# Designing a nanobody against a DUF2116 Zn-ribbon protein

The target is a DUF2116 family Zn-ribbon domain-containing protein from a Rikenellaceae bacterium.

Target sequence: MRTKKQTKCYCLECGTELTGRKGKKFCNTDCKNKYNNRKNQTIRRYKEETINRLSRNYEILESLLMEKLPNMGLKELNSLGFDDNCFTIRTKENHGHDTRCCFDISYDITSNKIFNIKRKSLTKD

Starting nanobody, numbered sequentially along the chain: QVQLVESGGGLVQPGRSLRLSCAASGYEFRILIMAWYRQAPGKQRELVASITSDGITNYADSVKGRFTISRDNGKNTVYLQMNSLKPEDTAVYYCNVGILKYWGQGTQVTVSS

Predicted structure:
């Protein structure tokens, strides 16, 4: 027979034992705010890291278009900060050869190079 | 005619700081990503840091926390603040724009007692 022992609850921020109603998670508003702010900051950091990687890839791809460089080796691009694992859309996958997009720029990628870099039309006509 | 003019190199003792700058001129387009590379005697040229036009940086692991890349888009100038210099940082430092296309002549940094 399971004994009905009241489970002790602790403040999620400071660790102090809680008293009061069931489901209480914080001893006061300050602890609640600190915990939520830390949690929200962590989530925002994850999102921002991904956005920064996409933006860096985008500017690298945009530079290749501007310089009229039809292809480039991945070693060189990775040295500048190009992240092979970061893109917005994969439009084709064929063993060792992907077609991907970074926002409005499409490109083909293999194990050692990027090529076929194109900017999509953003206007209807 | 694209020109990249580096400055700020020199001989310094370990633990000291230097600030490199590179001004770009004659580039036909708005300059996007800018980078610093270095080459030590007998070694391959390697990335030190890069920075996008909107300030997103990338650093080699060997310089993280010690070096800071920054830029002034109005002057088309990129900077490298090098703190806590070590003998291993001794190299010719090169400025780069145009995705490895345009290079400066380099500025020597020597860290030695």
């Amino acid at each position: 027979m399971r004994t009905k022992k009241q489970t002790k609850c602790y403040c999620l921020e400071c660790g102090t034992e809680l008293t009061g109603r069931k489901g209480k998670k914080f001893c006061n508003t300050d602890c609640k705010n600190k915990y939520n702010n830390r949690k929200n900051q962590t989530i925002r950091r994850y999102k921002e890291e991904t956005i920064n990687r996409l933006s860096r890839n985008y500017e690298i791809l945009e530079s290749l278009l501007m310089e009229k460089l039809p292809n480039m080796g991945l070693k060189e691009l990775n040295s500048l900060g190009f992240d092979d694992n970061c893109f917005t859309i994969r439009t084709k996958e064929n063993h060792g050869h992907d077609t991907r997009c970074c926002f409005d720029i499409s490109y083909d990628i293999t194990s050692n190079k990027i090529f076929n870099i194109k900017r999509k039309s953003l206007t209807k006509d | 005619q694209v020109q990249l003019v580096e400055s700020g190199g020199g001989l310094v003792q370990p633990g000291r700081s230097l600030r490199l700058s590179c001004a770009a001129s004659g580039y036909e387009f708005r300059i996007l990503i800018m980078a610093w590379y270095r080459q030590a005697p007998g070694k391959q040229r390697e990335l030190v840091a890069s920075i996008t036009s909107d300030g997103i940086t990338n650093y080699a692991d060997s310089v993280k926390g010690r070096f800071t890349i920054s830029r002034d888009n109005g002057k088309n100038t990129v900077y490298l603040q090098m703190n806590s210099l070590k003998p291993e940082d001794t190299a010719v430092y090169y400025c780069n724009v145009g995705i490895l296309k345009y290079w400066g002549q380099g500025t020597q940094v020597t860290v030695s007692s």

All structures and outcomes here come from computational prediction, and no binding was measured.

## Ile33Glu/Thr52Asp/Ser53Asn

Q: With the starting nanobody as the parent sequence, what does Ile33Glu/Thr52Asp/Ser53Asn do in CDR1 and CDR2?

A: It is predicted to be strongly deleterious, leaving no reliable binding arrangement. All three original residues contact target Glu59: Ile33 and Ser53 through hydrogen bonds, Thr52 through packing. Two new carboxylates near that acid plausibly repel it.

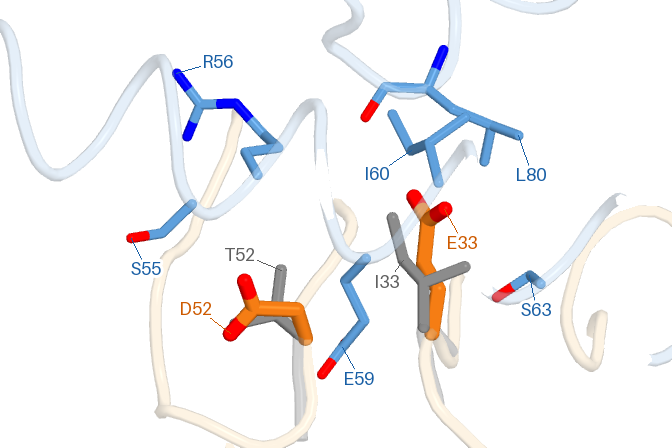
Ile33Glu and Thr52Asp overlaid on the parent pose near target Arg56, Glu59 and Ile60, with old side chains gray, new ones orange and target residues blue. Only one of the repeated predictions is pictured each time, with dashes for its possible hydrogen bonds; the description keeps to bonds found in a majority of the models.

## Leu32Phe/Ser50Asp

Q: How does Leu32Phe/Ser50Asp fare in the same two loops?

A: The prediction is strongly deleterious, and the nanobody cannot be placed with confidence. Leu32 rests against target Glu59, Glu62 and Met66, while Ser50 hydrogen-bonds to the backbone of target Leu80. Added bulk or added charge could disturb these fits, but the effects are not separated.

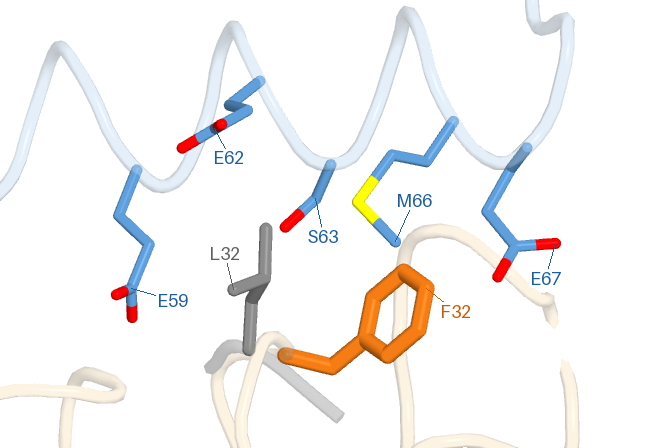
Leu32Phe overlaid on the parent pose beside target Glu59, Glu62 and Met66.

## Thr52Lys/Ser53Asp/Leu100Arg

Q: What about Thr52Lys/Ser53Asp/Leu100Arg, which puts charges into CDR2 and CDR3?

A: This variant is predicted to be highly deleterious, with no dependable pose. In the parent, Thr52 touches target Arg56 and Glu59, Ser53 bonds to Glu59, and Leu100 meets target Glu76 and Leu80. Asp53 would face a like charge, and Lys52 might be repelled by Arg56.

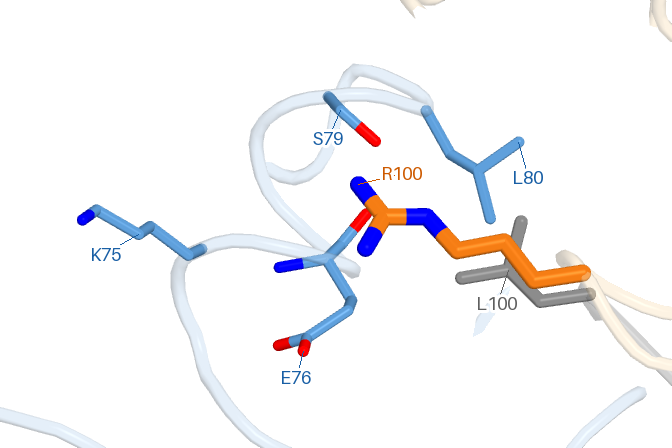
Leu100Arg overlaid on the parent pose near target Glu76 and Leu80.

## Ile33Leu/Ser53Tyr

Q: What follows from Ile33Leu/Ser53Tyr, an isomer in CDR1 and a ring in CDR2?

A: The pair is predicted to be deleterious. Leu33 touches target Leu80, giving up Ile33's contact with target Ile60 and its backbone bond to target Glu59. Tyr53 keeps a backbone bond to Glu59 but lacks serine's side-chain bond, and binder Leu32 also leaves that glutamate. A looser hold on Glu59 is a likely cost.

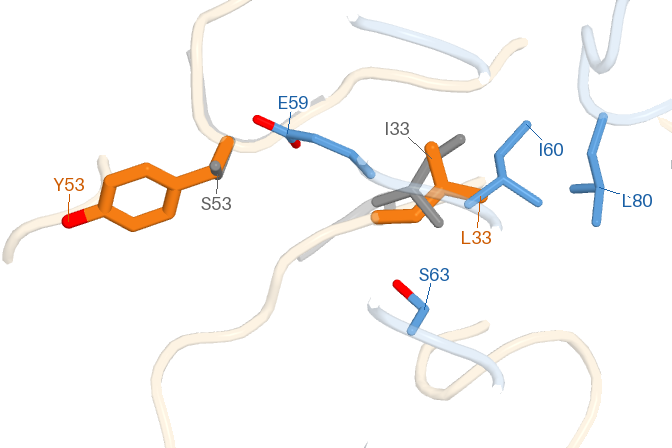
Ile33Leu and Ser53Tyr with target Glu59, Ile60 and Leu80.

## Arg30Val/Ser50Lys/Asn58Ile

Q: How does the nanobody respond to Arg30Val/Ser50Lys/Asn58Ile, in CDR1 and CDR2?

A: A strongly deleterious effect is predicted, and the docking becomes uncertain. Arg30 only grazes target Met66, whereas Ser50 bonds to target Leu80 and Asn58 lies against target Arg56 and Gly81. A long, positive lysine may fit poorly near that arginine, though any of the swaps could contribute.

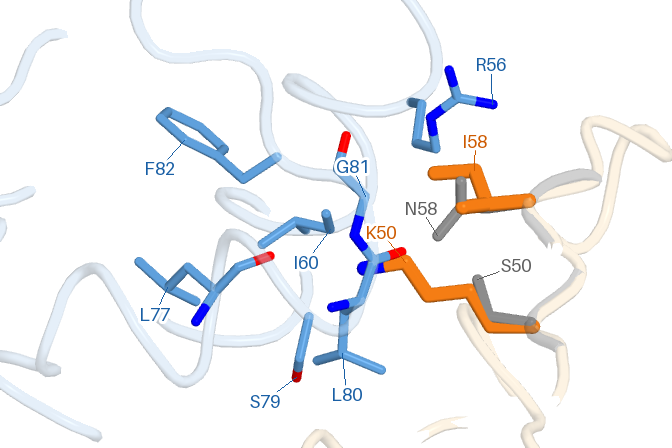
Asn58Ile and Ser50Lys overlaid on the parent pose near target Arg56, Leu80 and Gly81.

## Ile33Val/Asn58Tyr

Q: Ile33Val/Asn58Tyr shrinks a CDR1 side chain and enlarges one in CDR2. What happens?

A: The combination is predicted to be severely deleterious, yielding no trustworthy complex. Valine removes a carbon from the residue touching target Ile60, and tyrosine needs more room than asparagine beside target Arg56 and Gly81. Crowding there is possible, but neither swap is tested alone.

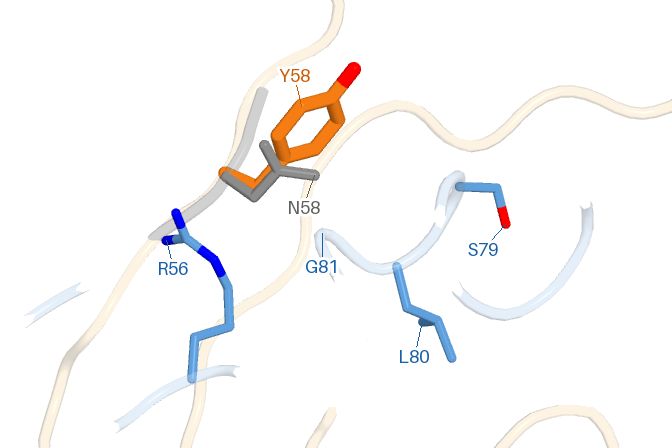
Asn58Tyr overlaid on the parent pose beside target Arg56 and Gly81.

## Leu32Gly/Gly98Ser

Q: What if Leu32Gly/Gly98Ser removes a side chain from CDR1 and adds one to CDR3?

A: That is predicted to be strongly deleterious. Ser98 gains a hydrogen bond to target Glu67, but Gly32 merely brushes the helix where leucine covered target Glu59, Glu62 and Met66. Binder Phe29 loses Met66 too. The lost packing seems to outweigh the new bond.

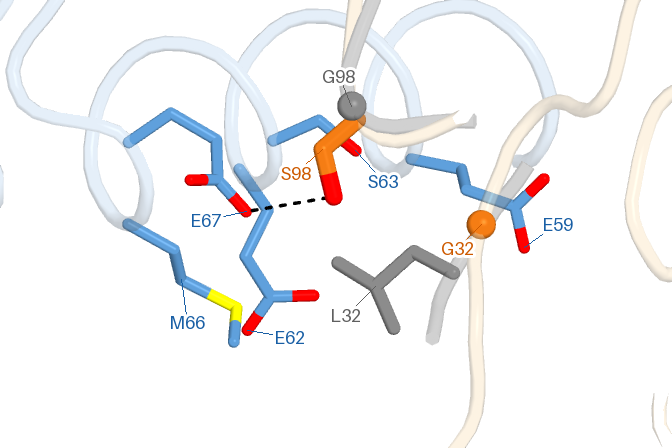
Leu32Gly and Gly98Ser with target Glu59, Glu62, Met66 and Glu67.

## Ile56Leu/Leu100Gly

Q: And Ile56Leu/Leu100Gly, an isomer in CDR2 and a truncation in CDR3?

A: This variant is predicted to be beneficial and becomes the parent sequence. Binder Leu56 retains contact with target Asn52 and Arg56 and adds target Ser55. Gly100 has no stable contact, binder Tyr27 stops packing against target Glu67, and binder Ile99 leaves target Leu69. Leucine may follow the helix better, or glycine may relax CDR3, but the contacts alone do not explain the gain.

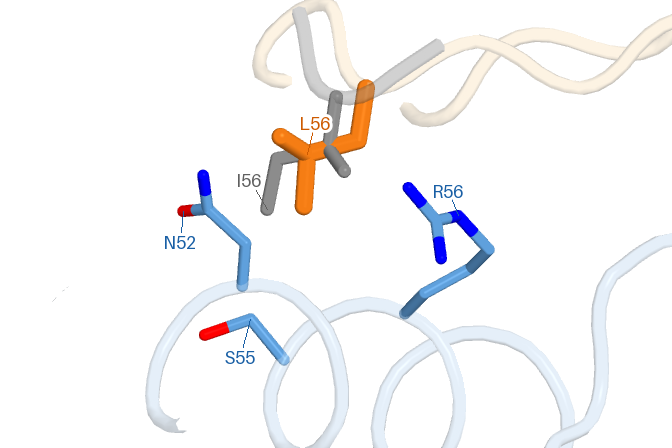
Ile56Leu with target Asn52, Ser55 and Arg56.

## Ser50Asp/Gly100Ser

Q: On this new parent, what comes of Ser50Asp/Gly100Ser?

A: The swaps are predicted to be strongly deleterious, and no convincing pose emerges. Aspartate would not normally donate serine's hydrogen bond to the backbone of target Leu80, while Ser100 may restrict a flexible loop. Either could matter here.

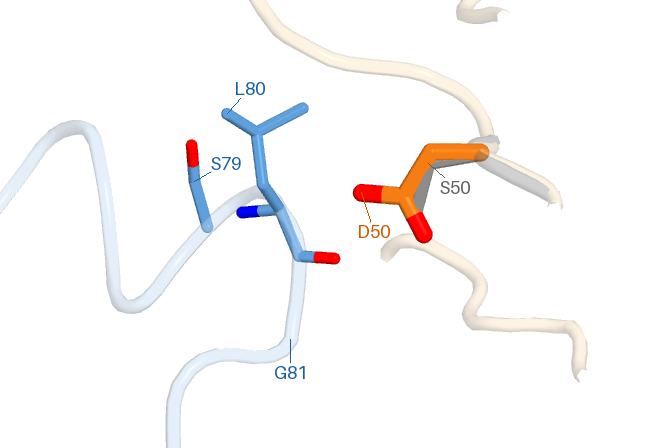
Ser50Asp overlaid on the parent pose near target Ser79, Leu80 and Gly81.

## Tyr27Gln/Ile33Val/Thr52Ser

Q: What is the effect of smaller side chains in CDR1 and CDR2, as in Tyr27Gln/Ile33Val/Thr52Ser?

A: It is predicted to be very deleterious, with the nanobody's placement unresolved. In the parent, Tyr27 bonds to target Glu67, Ile33 touches target Ile60 and Leu80, and Thr52 meets target Arg56 and Glu59. Trimming all three may remove too much support at once.

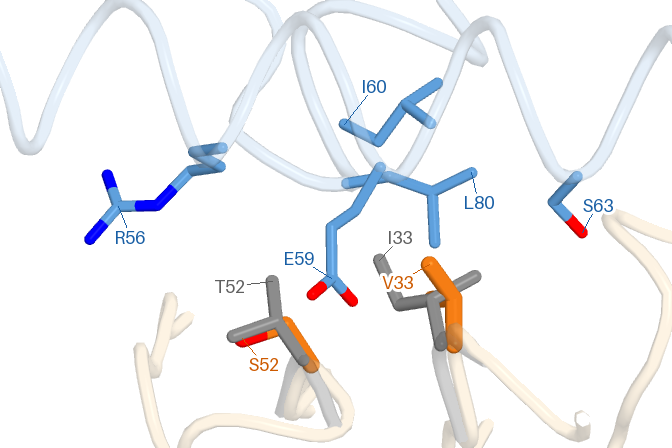
Ile33Val and Thr52Ser near target Arg56, Glu59, Ile60 and Leu80.

## Thr52Gly/Tyr102Arg

Q: How does Thr52Gly/Tyr102Arg play out across CDR2 and CDR3?

A: The predicted outcome is strongly deleterious. Arg102 forms a salt bridge with target Glu67, but Gly52 hardly reaches target Arg56 and Glu59. Binder Tyr27 loses its bond to Glu67, and binder Ser50 its bond to target Leu80. The salt bridge and other new contacts apparently cannot compensate.

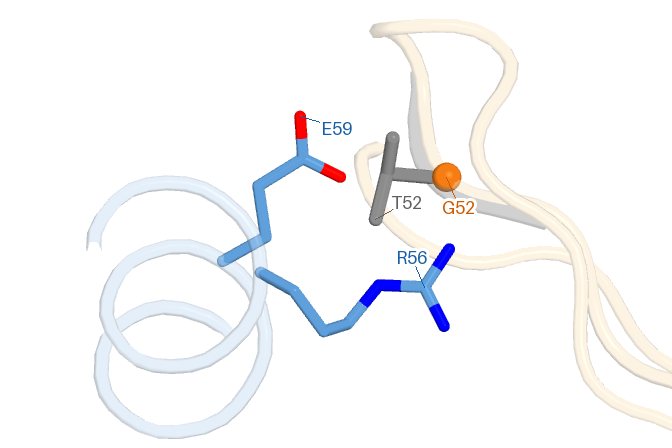
Thr52Gly with target Arg56 and Glu59.

## Phe29Arg/Ser50Asp/Gly98Asn

Q: What does Phe29Arg/Ser50Asp/Gly98Asn do, with a swap in each CDR?

A: It is predicted to be beneficial, and all three swaps enter the parent sequence. Arg29 lies against target Met66, where Phe29 no longer had a lasting contact. Asp50 touches target Leu80 and forms a salt bridge with target Arg56, and Asn98 settles against target Glu67. Binder Arg30 also pairs with target Glu62, although Ile33 loses target Ile60. Since Ser50Asp appeared in two deleterious variants, its effect seems to depend on the accompanying residues.

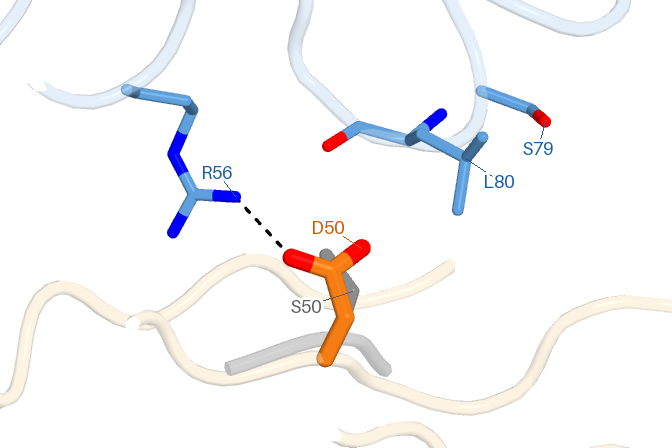
Ser50Asp with target Arg56, Ser79 and Leu80.

## Leu32Phe/Ile33Val/Gly100Ala

Q: What happens when Leu32Phe/Ile33Val/Gly100Ala alters CDR1 and CDR3 in this background?

A: The variant is predicted to be beneficial and takes over as the parent sequence. Phe32 covers target Glu59, Glu62 and Met66, as leucine did. Val33 nestles against target Glu59, Ile60 and Ser63, its backbone now bonding to Ser63. Ala100 touches target Glu67, and binder Asn98 gains a bond to Ser63. The salt bridges of binder Arg30 and Asp50 disappear, suggesting that close fit matters more. Both CDR1 swaps occurred in deleterious variants earlier, so the credit belongs to the combination.

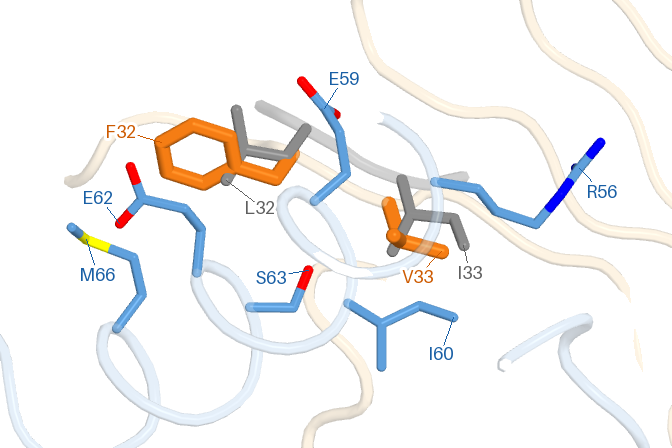
Leu32Phe and Ile33Val with target Glu59, Ile60, Glu62, Ser63 and Met66.

## Tyr27Phe/Asp50Ser/Thr52Arg

Q: How does Tyr27Phe/Asp50Ser/Thr52Arg, in CDR1 and CDR2, compare?

A: It is predicted to be deleterious. Phe27, lacking tyrosine's hydroxyl, loses target Glu67. Arg52 forms a salt bridge with target Glu59 and Ser50 bonds to the backbone of target Ser79, but the nanobody shifts. Binder Phe32 trades target Glu62 and Met66 for Ile60 and Ser63, and binder Arg29 loses its bond to the Met66 backbone. The new polar contacts seem to come at CDR1's expense.

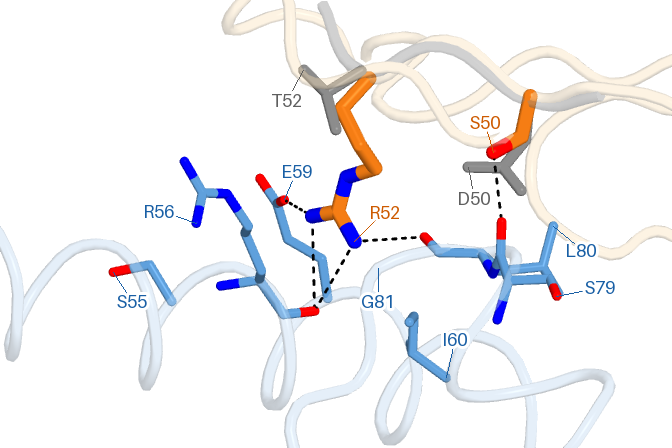
Thr52Arg and Asp50Ser near target Arg56, Glu59, Ser79 and Leu80, with the parent overlaid on the new pose.

## Tyr27Phe/Arg30Ile/Asp50Glu

Q: What about Tyr27Phe/Arg30Ile/Asp50Glu, in those same loops?

A: A severely deleterious result is predicted, without a credible docking arrangement. The hydroxyl that bonds to target Glu67 is again removed, and the longer Glu50 may crowd target Leu80. Arg30 has only a glancing contact with target Met66, so its part is unclear.

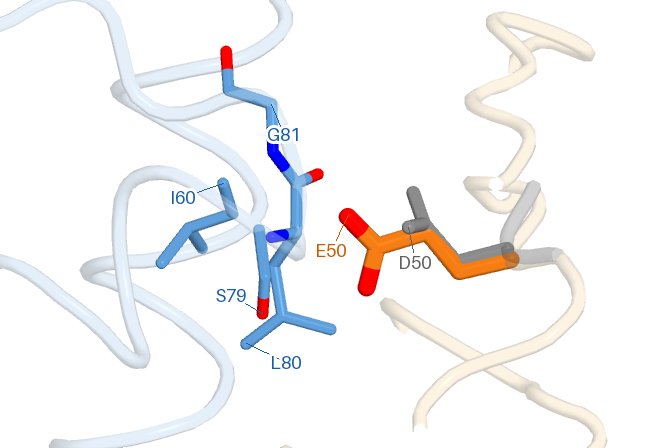
Asp50Glu overlaid on the parent pose near target Ile60, Ser79 and Leu80.

## Val33Pro/Leu56Thr

Q: What results from Val33Pro/Leu56Thr, with proline in CDR1 and threonine in CDR2?

A: The pair is predicted to be strongly deleterious, leaving the pose undetermined. Proline constrains the backbone and has no amide hydrogen, which may disrupt Val33's fit and bonding at target Ser63. Threonine offers less nonpolar surface than leucine to target Asn52 and Arg56.

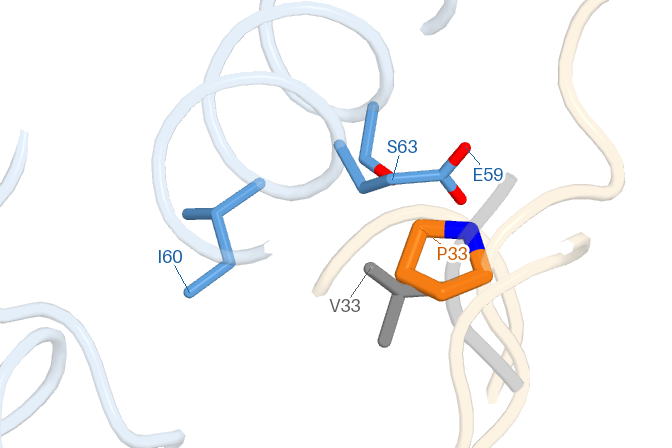
Val33Pro overlaid on the parent pose beside target Glu59, Ile60 and Ser63.

## Asp50Gly/Leu56Tyr

Q: What does Asp50Gly/Leu56Tyr do by redistributing bulk within CDR2?

A: This is predicted to be highly deleterious. Gly50 scarcely contacts target Leu80, while Tyr56 keeps target Arg56 but leaves target Asn52 for Leu80 and Gly81. The nanobody moves, with Phe32 losing target Glu62 and Met66 and Val33 losing target Glu59. The ring may occupy the vacated space and draw CDR1 out of position.

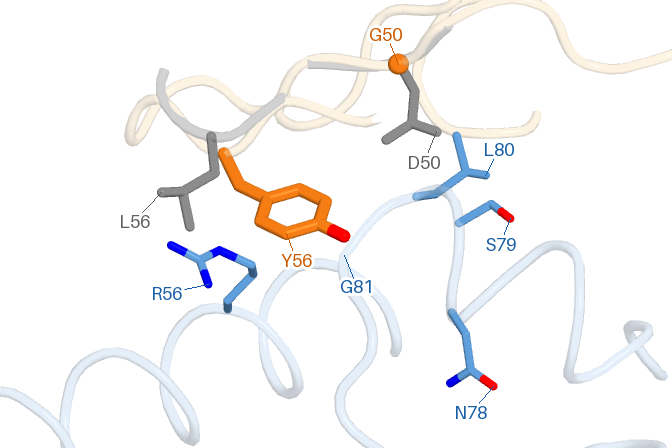
Leu56Tyr and Asp50Gly near target Arg56, Leu80 and Gly81, with the parent overlaid on the new pose.

## What the target wants from a binder

The best design carries Phe29Arg/Leu32Phe/Ile33Val/Ser50Asp/Ile56Leu/Gly98Asn/Leu100Ala. It is predicted to be far better than the starting nanobody, with a confidently modelled interface.

Final sequence: QVQLVESGGGLVQPGRSLRLSCAASGYERRIFVMAWYRQAPGKQRELVADITSDGLTNYADSVKGRFTISRDNGKNTVYLQMNSLKPEDTAVYYCNVNIAKYWGQGTQVTVSS

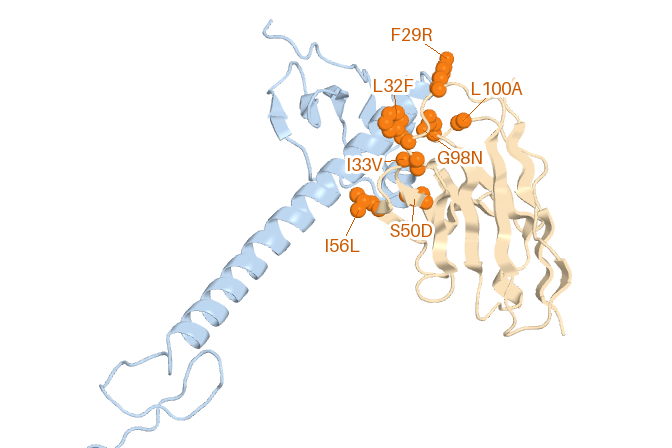
The final complex, with the target pale blue, the binder pale orange and side chains that differ from the start as orange spheres.

The predictions favor close coverage of the target's helical surface from Asn52 to Glu67. In the binder, that means a large hydrophobic residue at 32 over target Glu59, Glu62 and Met66, a compact branched one at 33, and leucine at 56 beside target Asn52 and Arg56. Binder Ile99, never swapped, supplies a nonpolar side chain to target Ile60, Leu64, Met72 and Leu80, with a small residue next door at 100.

The favored polar contacts use mostly neutral side chains: binder Thr52 and Ser53 at target Glu59, Asn98 at target Ser63, Tyr27 and Tyr102 at target Glu67, and Asn58 at the backbone of target Ser79 and Leu80. Binder Arg29 holds target Met66, and position 50 suits a short polar residue, serine or aspartate depending on context.

The predictions disfavor variants with added acids around target Glu59, glycine at binder positions 32, 50 or 52, proline at 33, or no tyrosine at 27. They also disfavor gaining a salt bridge at the cost of CDR1's fit. Because every variant combines swaps, these preferences apply more firmly to combinations than to single residues.